The surface to be bound on the hemerythrin domain-containing protein from Sinimarinibacterium flocculans is mostly helical and crowded with charge. Acidic and basic side chains lie close together, with small hydrophobic patches among them. A binder has to cover those patches while compensating the polar groups it strips of water.

Target sequence: MPADDSKPQDAVDAIDLLMQDHRTVESLFEEFSATDDKRKQRRIAHRICAELHVHAQIEEKILYPEAKAEVDEATGMINEGIVEHEAIKRLVREIPKLSATDEFFEPKLKVLKEFVEHHVKEEESETFPRLRDSGLDLRDVGERLAERKRRLAARAGLD

Starting binder, a 126-residue nanobody: EVQLVESGGGLVQPGGSLRLSCAASGRYFFLLPVAWFRQAPGQEREFVAGIGPSGAGTLYADSVRGRFTNSRDNSKNTLYLQMNSLRAEDTAVYYCAAYKPAKYLSELRPSDADYWGQGTLVTVSS

A model of the two together, with the target as the first chain:
């Protein structure tokens, strides 16, 4: 058997990895909503922003270029996703600069959540199924995503 | 493949504290949601605590909330359960479990776990 015949349980495909990131961020938004403690809210908001930064980086640097190169029909959805990332990244940069008592803190978190939910819905209902049906090697891409994520998460203090 | 080994169990008096560890192998453990379960004699395994890959998403069973803290250190591939204010009903074999992506923490059921440790016994007795 070829050398790439590693047991399936050792590999994490790109889509599964990215969908777990979505679940992680969704859980953090739930934790944010479940507390009125401003110190806790600020810590959770900073964590959300760090998670989104890492997630967007691995998609933009690894997944999206591979998808556009190998899956012509995904280019439009990928480009829409890139535009959605720009709106999300703006809030990801702005929110950590705010005190949790700033009048715009909660509104910006609310809008960030809505942007993220829209983006996740589009990826999971449209983009990801197209990539799963393609010839893209999701296991190879997944390994590259995982290694990049490991380095970025360590730099962001998420490990 | 992920292998999990629990340690830190033992005998402790009511009101005491104990810290369990779950050492994991595998390049991709840091990507997996993980949970602690426990099983008392004659009972089914019950959920104790779950934690996401980030370490910040946590869920606790009502019976342990406020007394137990689940944490992980992905740089050491290790999951921890700090158990304080222990009670006789906490006596059980404690297991760590890991799940393939993607799972919500509320979906971490024993029947769905992809990897299990062998368990470590905690006895809370006078």
């Amino acid at each position: 058997m070829p050398a790439d015949d590693s047991k399936p349980q050792d590999a994490v495909d790109a889509i599964d990895l990215l969908m777990q990131d979505h679940r992680t961020v969704e859980s953090l938004f739930e934790e944010f909503s479940a507390t009125d403690d401003k110190r806790k809210q600020r810590r959770i908001a900073h964590r959300i922003c760090a998670e989104l930064h890492v997630h967007a980086q691995i998609e933009e640097k690894i997944l999206y270029p591979e998808a556009k190169a190998e899956v012509d029909e995904a280019t439009g959805m990928i480009n829409e996703g890139i535009v959605e990332h720009e709106a999300i990244k703006r809030l990801v940069r702005e929110i950590p600069k705010l005190s949790a008592t700033d009048e715009f803190f909660e509104p910006k978190l609310k809008v960030l959540k809505e942007f993220v939910e829209h983006h996740v819905k589009e990826e999971e209902s449209e983009t990801f199924p197209r990539l799963r049906d393609s010839g893209l090697d999701l296991r190879d891409v997944g390994e590259r995503l995982a290694e990049r994520k490991r380095r970025l998460a360590a730099r962001a203090g998420l490990d | 493949e992920v292998q999990l080994v629990e340690s830190g169990g033992g005998l402790v008096q009511p009101g005491g504290s104990l810290r369990l560890s779950c050492a994991a192998s595998g390049r991709y453990f840091f990507l997996l949601p993980v949970a602690w379960f426990r099983q008392a004699p004659g009972q089914e395994r019950e959920f104790v605590a779950g934690i996401g890959p980030s370490g910040a998403g946590t869920l606790y069973a009502d019976s342990v909330r406020g007394r137990f803290t689940n944490s992980r250190d992905n740089s050491k591939n290790t999951l921890y359960l700090q158990m304080n204010s222990l009670r006789a009903e906490d006596t059980a074999v404690y297991y760590c479990a890991a799940y393939k992506p993607a799972k919500y923490l509320s979906e971490l059921r024993p029947s769905d776990a992809d990897y299990w440790g062998q368990g470590t016994l905690v006895t809370v007795s006078s």

All structures and outcomes here are computed predictions, and none has been checked by measurement. Residues are numbered sequentially along each chain, not by an antibody scheme.

In the starting model, the binder's CDR1 lies against target V12, L17 and the helix around A146 to R150. CDR2 reaches target Q20, L28, E31 and R47, while CDR3 follows the target helix from D16 to E26. Every swap is in the binder, and each variant is made from, and compared with, the best design so far.

## Variant 1: F30Y+A56Y

Put simply, F30Y+A56Y is predicted to make this binder stick much less tightly. Beforehand, F30 rests against target A146, K149 and R150, and A56 against target L28 and R47. The variant has no dependable bound arrangement. Burying a new hydroxyl at 30 or fitting a ring in place of a methyl at 56 could each be costly. The starting design stays.

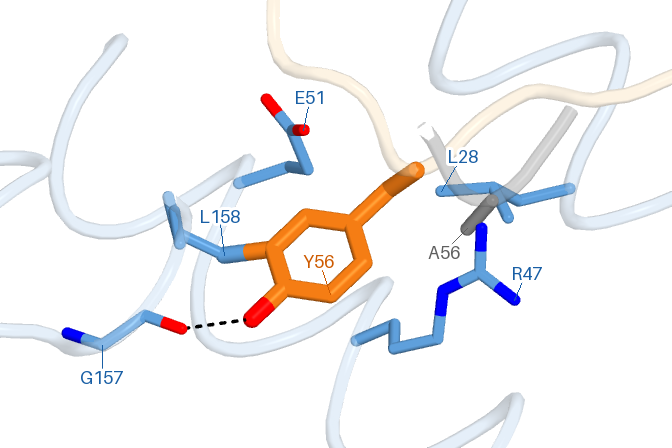
A56Y, with the old side chain gray, the new one orange, and target L28, R47, E51, G157 and L158 blue. These views use one predicted model apiece and draw its polar contacts as dashes; the text follows the consensus of the predictions, so the two can differ.

## Variant 2: R27N+P33A

With R27N+P33A, predicted binding deteriorates sharply. R27 starts with a salt bridge to target E147 and a backbone hydrogen bond to target R150, while P33 touches target Q20. Asparagine cannot keep the charge pair, and alanine may relax the loop, but the variant's placement is too uncertain to show either effect. Neither swap is kept.

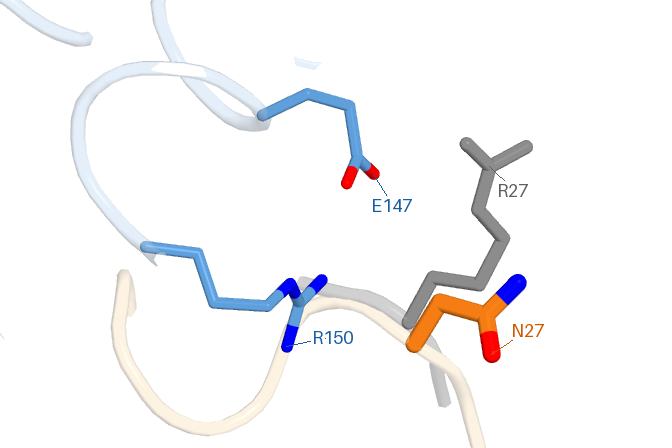
R27N laid onto the earlier pose, beside target E147 and R150.

## Variant 3: S54Y+A56P

S54Y+A56P, binder against the target: a large computed regression. The original S54 backbone hydrogen-bonds to target R47, which A56 also touches. No reliable complex emerges after the swaps. A bulky ring and a backbone-restricting proline may distort this part of CDR2, and both are dropped.

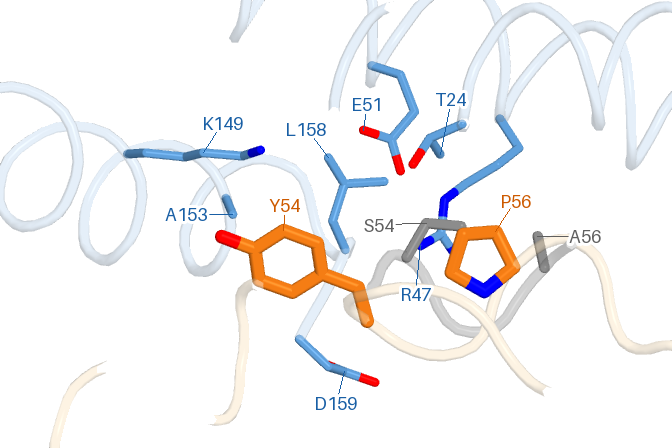
S54Y+A56P among target residues including T24, R47, E51 and K149.

## Variant 4: P53K+K100R

Modeling suggests that, upon P53K+K100R, the binder loses much of its affinity. P53 sits against target Q20, whereas K100 has no lasting target contact. The new contacts cannot be assigned. Trading a compact ring for a long cation is a plausible cause, although K100R may contribute. The starting design remains the base.

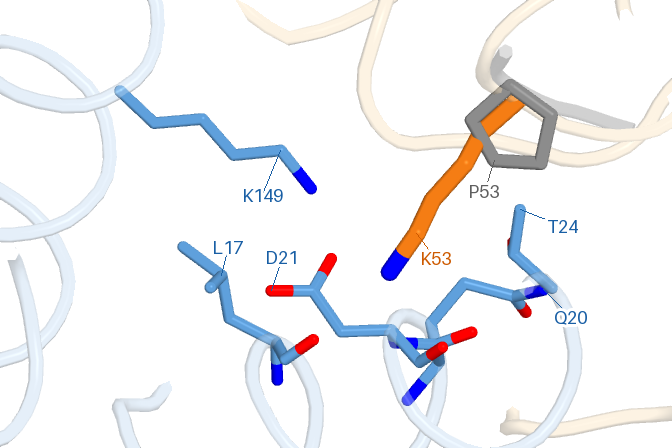
P53K overlaid on the earlier pose, near target Q20, D21, T24 and K149.

## Variant 5: P53L

In silico, P53L should lower affinity substantially, so it is set aside. The fit of proline against target Q20 gives way to an uncertain docking. This lone swap shows that hydrophobicity is not enough at 53: proline's small size or its hold on the backbone probably matters.

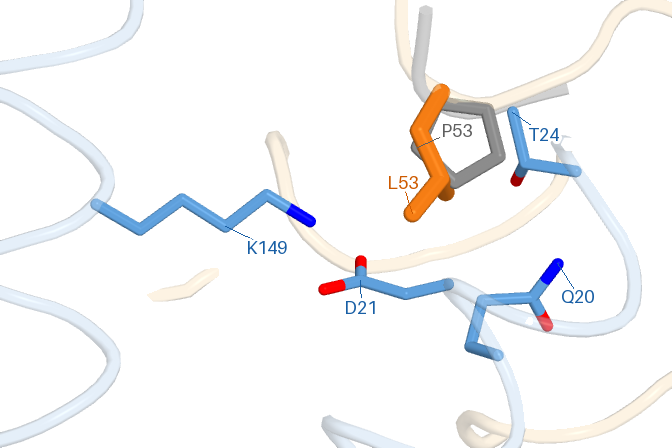
P53L on the earlier pose, with target Q20, D21, T24 and K149.

## Variant 6: P53Y+Y104M

The predicted grip of the P53Y+Y104M variant loosens greatly. It removes both the proline beside target Q20 and the CDR3 tyrosine that hydrogen-bonds to target R23 and E26, and no convincing complex forms. A larger residue at 53 again accompanies a loss, though the share due to Y104M is unknown. The pair is discarded.

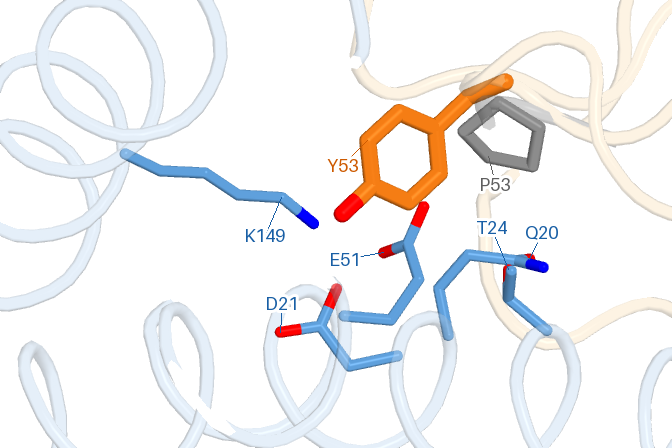
P53Y superimposed on the earlier pose, near target Q20, D21, T24 and E51.

## Variant 7: K103H+Y104N

Put simply, K103H+Y104N is expected to make the binder hold on far less tightly. K103 meets target Q20 through its backbone, and Y104 lies along target R23 and reaches E26. Histidine could in principle keep a backbone bond, and with no trustworthy new structure the contacts leave the cause open. The starting design stands.

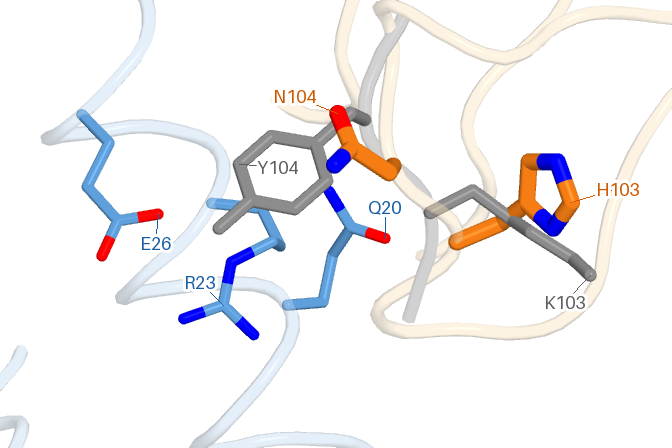
K103H+Y104N laid onto the earlier pose, with target Q20, R23 and E26.

## Variant 8: Y28H+P33A

With Y28H+P33A, modeled binding deteriorates steeply. Y28 originally covers target D10 and A146, and P33 meets target Q20; the variant has no well-defined position. Histidine offers a smaller, more polar ring. P33A is shared with variant 2, which makes it suspect without isolating it. Neither swap goes forward.

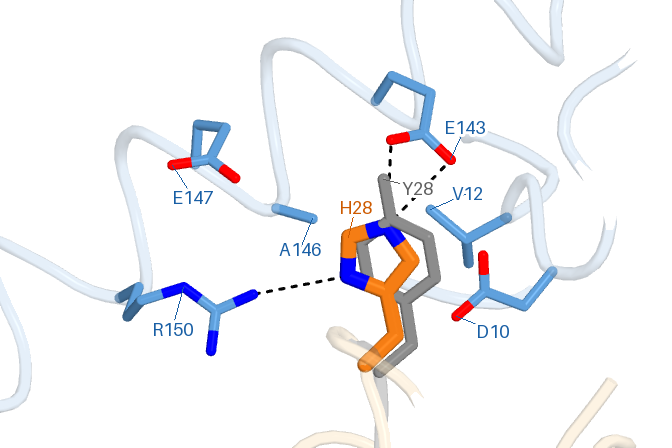
Y28H beside target residues including D10, V12, A146 and R150.

## Variant 9: Y115I

For Y115I, the prediction is a large regression from the best design so far. This CDR3 tyrosine has no persistent target contact, and the variant cannot be placed reliably, so contacts do not explain the loss. The ring may support the loop's own shape. Y115 stays.

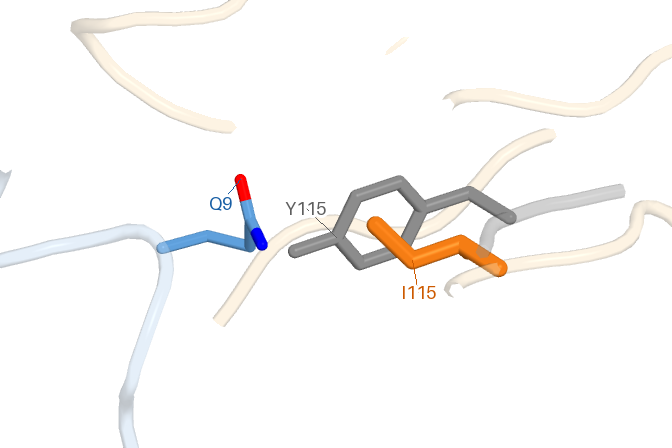
Y115I shown with target Q9.

## Variant 10: S54K+A102N

Modeling suggests that, upon S54K+A102N, the binder gains affinity. K54 keeps the backbone bond to target R47, forms a salt bridge with E51 and touches A153 and L158, though it approaches the target's like-charged K149. Like the alanine before it, N102 contacts target M19, and it now hydrogen-bonds to target R23 and, by a backbone bond, Q20.

Nearby packing shifts: binder L31 trades target V12 for A146, while binder F30 and A56 lose target K149 and R47, respectively. The new polar pairings may outweigh these losses, but neither swap can take sole credit. Both are carried forward.

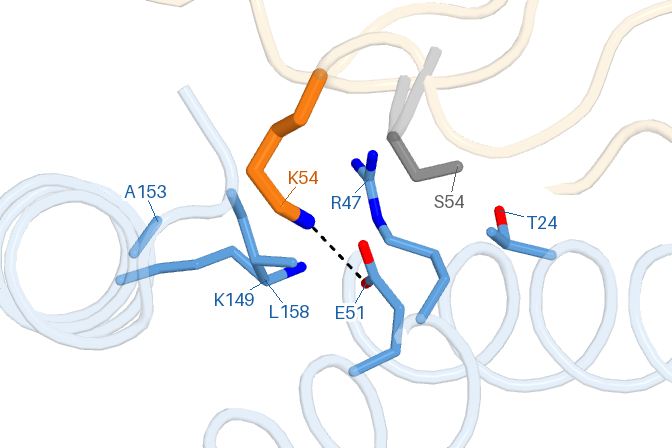
S54K with target R47, E51, K149, A153 and L158.

## Variant 11: L32Y+G57V

In silico, L32Y+G57V should lower affinity greatly. L32 in CDR1 makes no consistent target contact, and G57 in CDR2 only grazes target L28 and E31. Both swaps add bulk, which these loops may not accommodate in their present arrangement, but there is no credible complex to inspect. Variant 10 remains the best design so far.

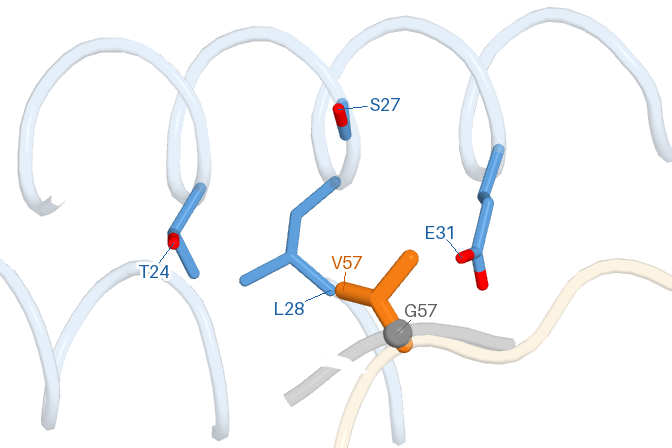
G57V overlaid on the earlier pose, beside target T24, S27, L28 and E31.

## Variant 12: L32Y+K54S

The computed grip of the L32Y+K54S variant tightens. Y32, like leucine, has no regular partner on the target. The restored S54 gives up the salt bridge but hydrogen-bonds to target R47 and E51, and no longer puts a positive charge near target K149. Binder F30 and L31 regain target K149 and V12, respectively, while the bonds from N102 to target Q20 and from Y104 to target E26 lapse.

A small neutral side chain may suit this mixed-charge pocket, or Y32 may help indirectly. Both swaps are kept, leaving L32Y+A102N relative to the start.

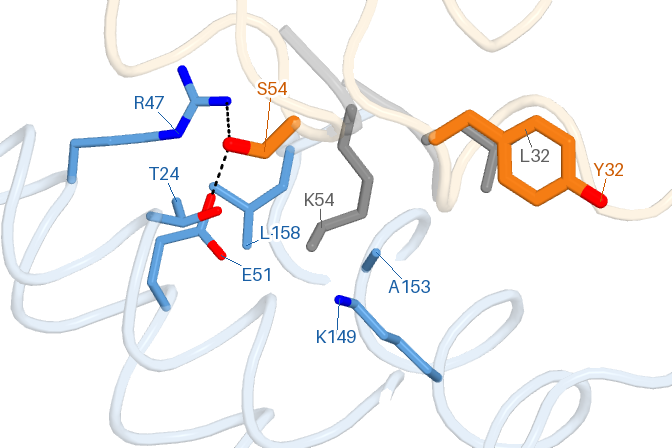
L32Y+K54S with target residues including R47, E51 and K149.

## Variant 13: R27T+G57Y

Put simply, R27T+G57Y is predicted to make the binder stick far less tightly. R27 pairs with target E147, despite the nearby positive charge of target R150, and G57 now has a backbone bond to target E31. The variant finds no clear seat. Loss of the salt bridge would fit variant 2 as well, but a ring at 57 could also crowd the helix. Variant 12 stays.

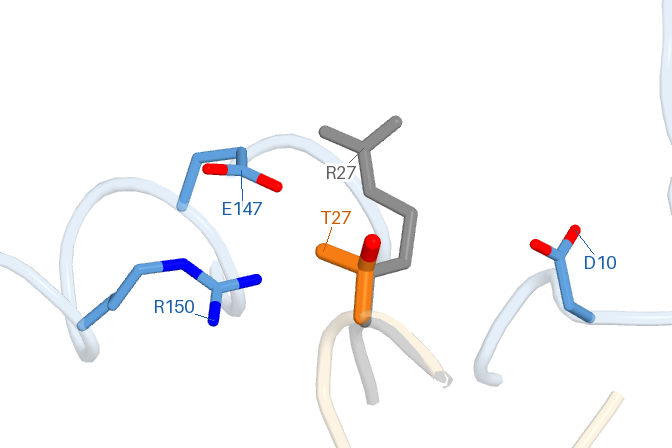
R27T on the earlier pose, with target D10, E147 and R150.

## Variant 14: L31E+K100L

With L31E+K100L, expected binding deteriorates severely. L31 nestles among target V12, L17 and K149, whereas K100 just brushes target Q9. The new geometry is unresolved. Forcing a carboxylate onto a largely hydrophobic patch seems the likelier cause, though K100L is not cleared. Both are dropped.

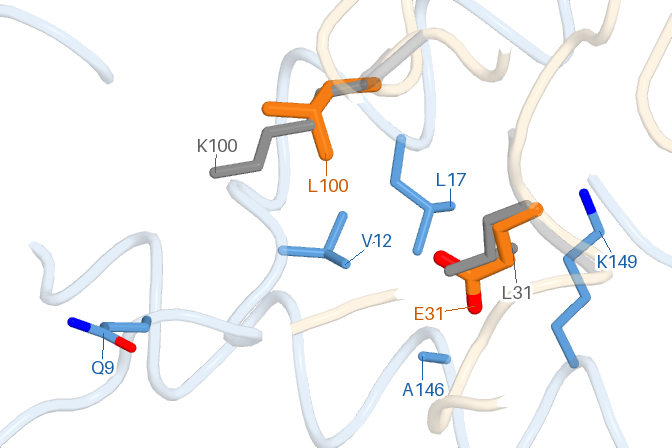
L31E+K100L laid onto the earlier pose, near target Q9, V12, L17 and K149.

## Variant 15: G57V

G57V, binder against the target: a predicted improvement, and the swap is kept. Glycine's backbone bond to target E31 is replaced by valine packing against target S27 and L28, probably a useful gain in nonpolar contact. Binder Y104 also recovers its bond to target E26, and binder R27 is no longer close to the charge of target R150.

This design differs from variant 11 only in having serine rather than lysine at 54. The same Y32 and V57 therefore fare very differently depending on another CDR2 residue.

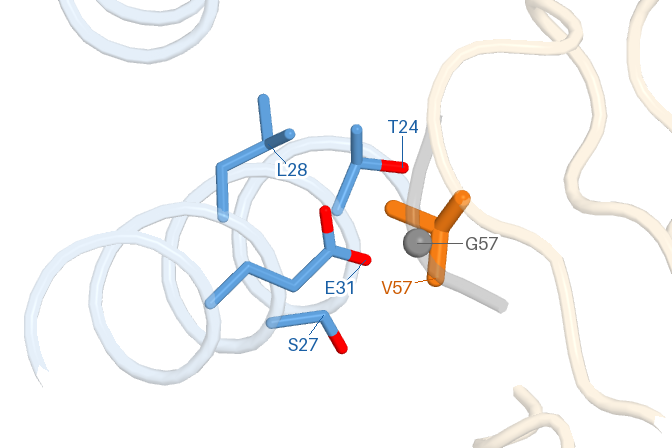
G57V with target T24, S27, L28 and E31.

## Variant 16: A56G+Y104R

Modeling suggests that, upon A56G+Y104R, the binder roughly retains its affinity. Without its methyl, position 56 only skims target L28, E31 and R47. R104 replaces tyrosine's hydrogen bonds with a salt bridge to target E26, but lies against the like-charged target R23. Binder N102 loses its bond to that arginine, and binder Y28 picks up target P8. Gains and losses may cancel, or each may be small. Variant 15 stays.

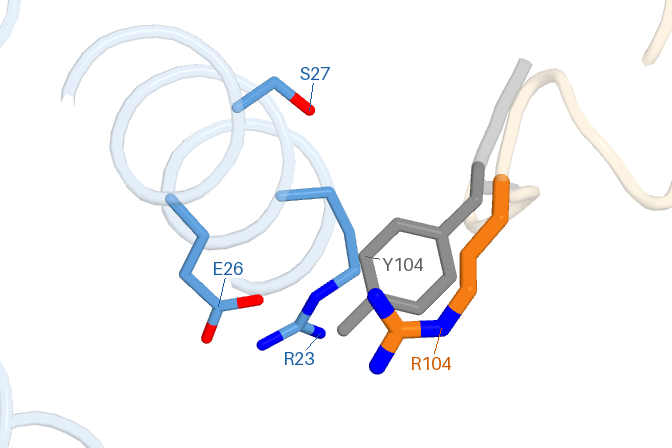
Y104R beside target R23, E26 and S27.

## Variant 17: Y104P

In silico, Y104P should leave affinity about the same. Proline keeps none of tyrosine's steady contacts with target R23 and E26, and binder N102 again loses target R23. Binder L31 gains target A146, while binder R27 nears the charge of target R150. These CDR3 hydrogen bonds thus appear dispensable here, which cautions against blaming position 104 for variants 6 and 7. The swap is not adopted.

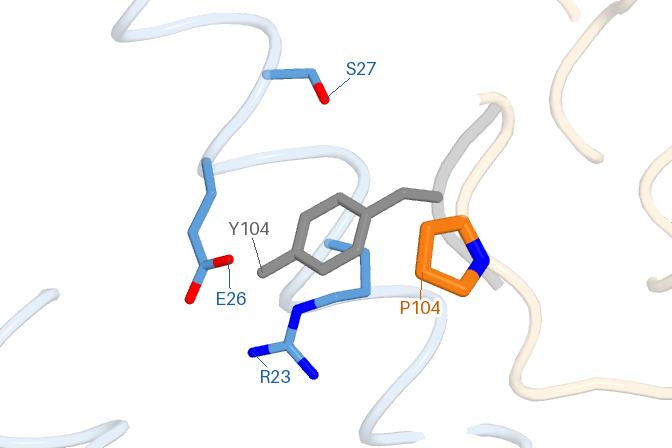
Y104P beside target R23, E26 and S27.

## What this target wants

The best design overall is variant 15, which carries L32Y+G57V+A102N and is predicted to bind far better than the start, with a confidently modeled interface.

Final sequence: EVQLVESGGGLVQPGGSLRLSCAASGRYFFLYPVAWFRQAPGQEREFVAGIGPSGAVTLYADSVRGRFTNSRDNSKNTLYLQMNSLRAEDTAVYYCAAYKPNKYLSELRPSDADYWGQGTLVTVSS

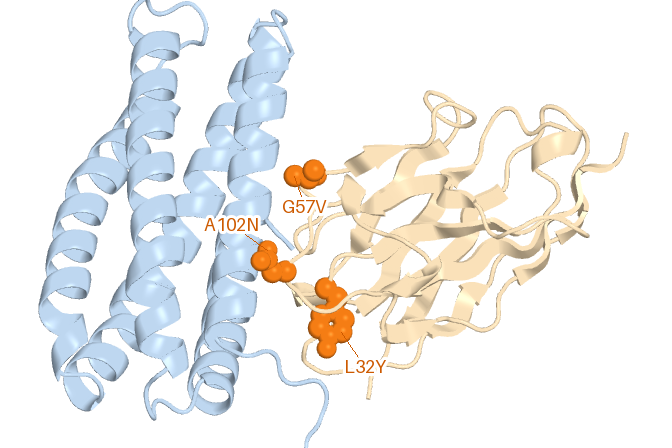
The whole final complex, with the target pale blue, the binder pale orange and the L32Y+G57V+A102N side chains as orange spheres.

The predictions favor aromatic and aliphatic side chains at binder positions 28, 30 and 31, covering target V12, L17, A146 and K149. They also favor keeping arginine at 27 beside the target's glutamates: its partner is E147 in earlier models and E143 in the final one. The evidence for these CDR1 choices comes from contacts and paired swaps, so their individual weights are uncertain.

Around target Q20, the favored design keeps prolines at 33, 53 and 101, with the clearest evidence for 53. Elsewhere in CDR2, the models prefer modest side chains: serine at 54 for target R47 and E51, alanine at 56 (glycine may be tolerated), and valine at 57 against target S27 and L28. In CDR3, asparagine at 102 fits beside target M19 and R23, though its benefit is never isolated, and 104 accepts quite different residues in the final background.

The predictions argue against larger residues at 53, isoleucine in place of Y115, and lysine at 54 alongside Y32 and V57. Less directly, they discourage a negative charge at 31 and aromatic rings at 54, 56 or 57.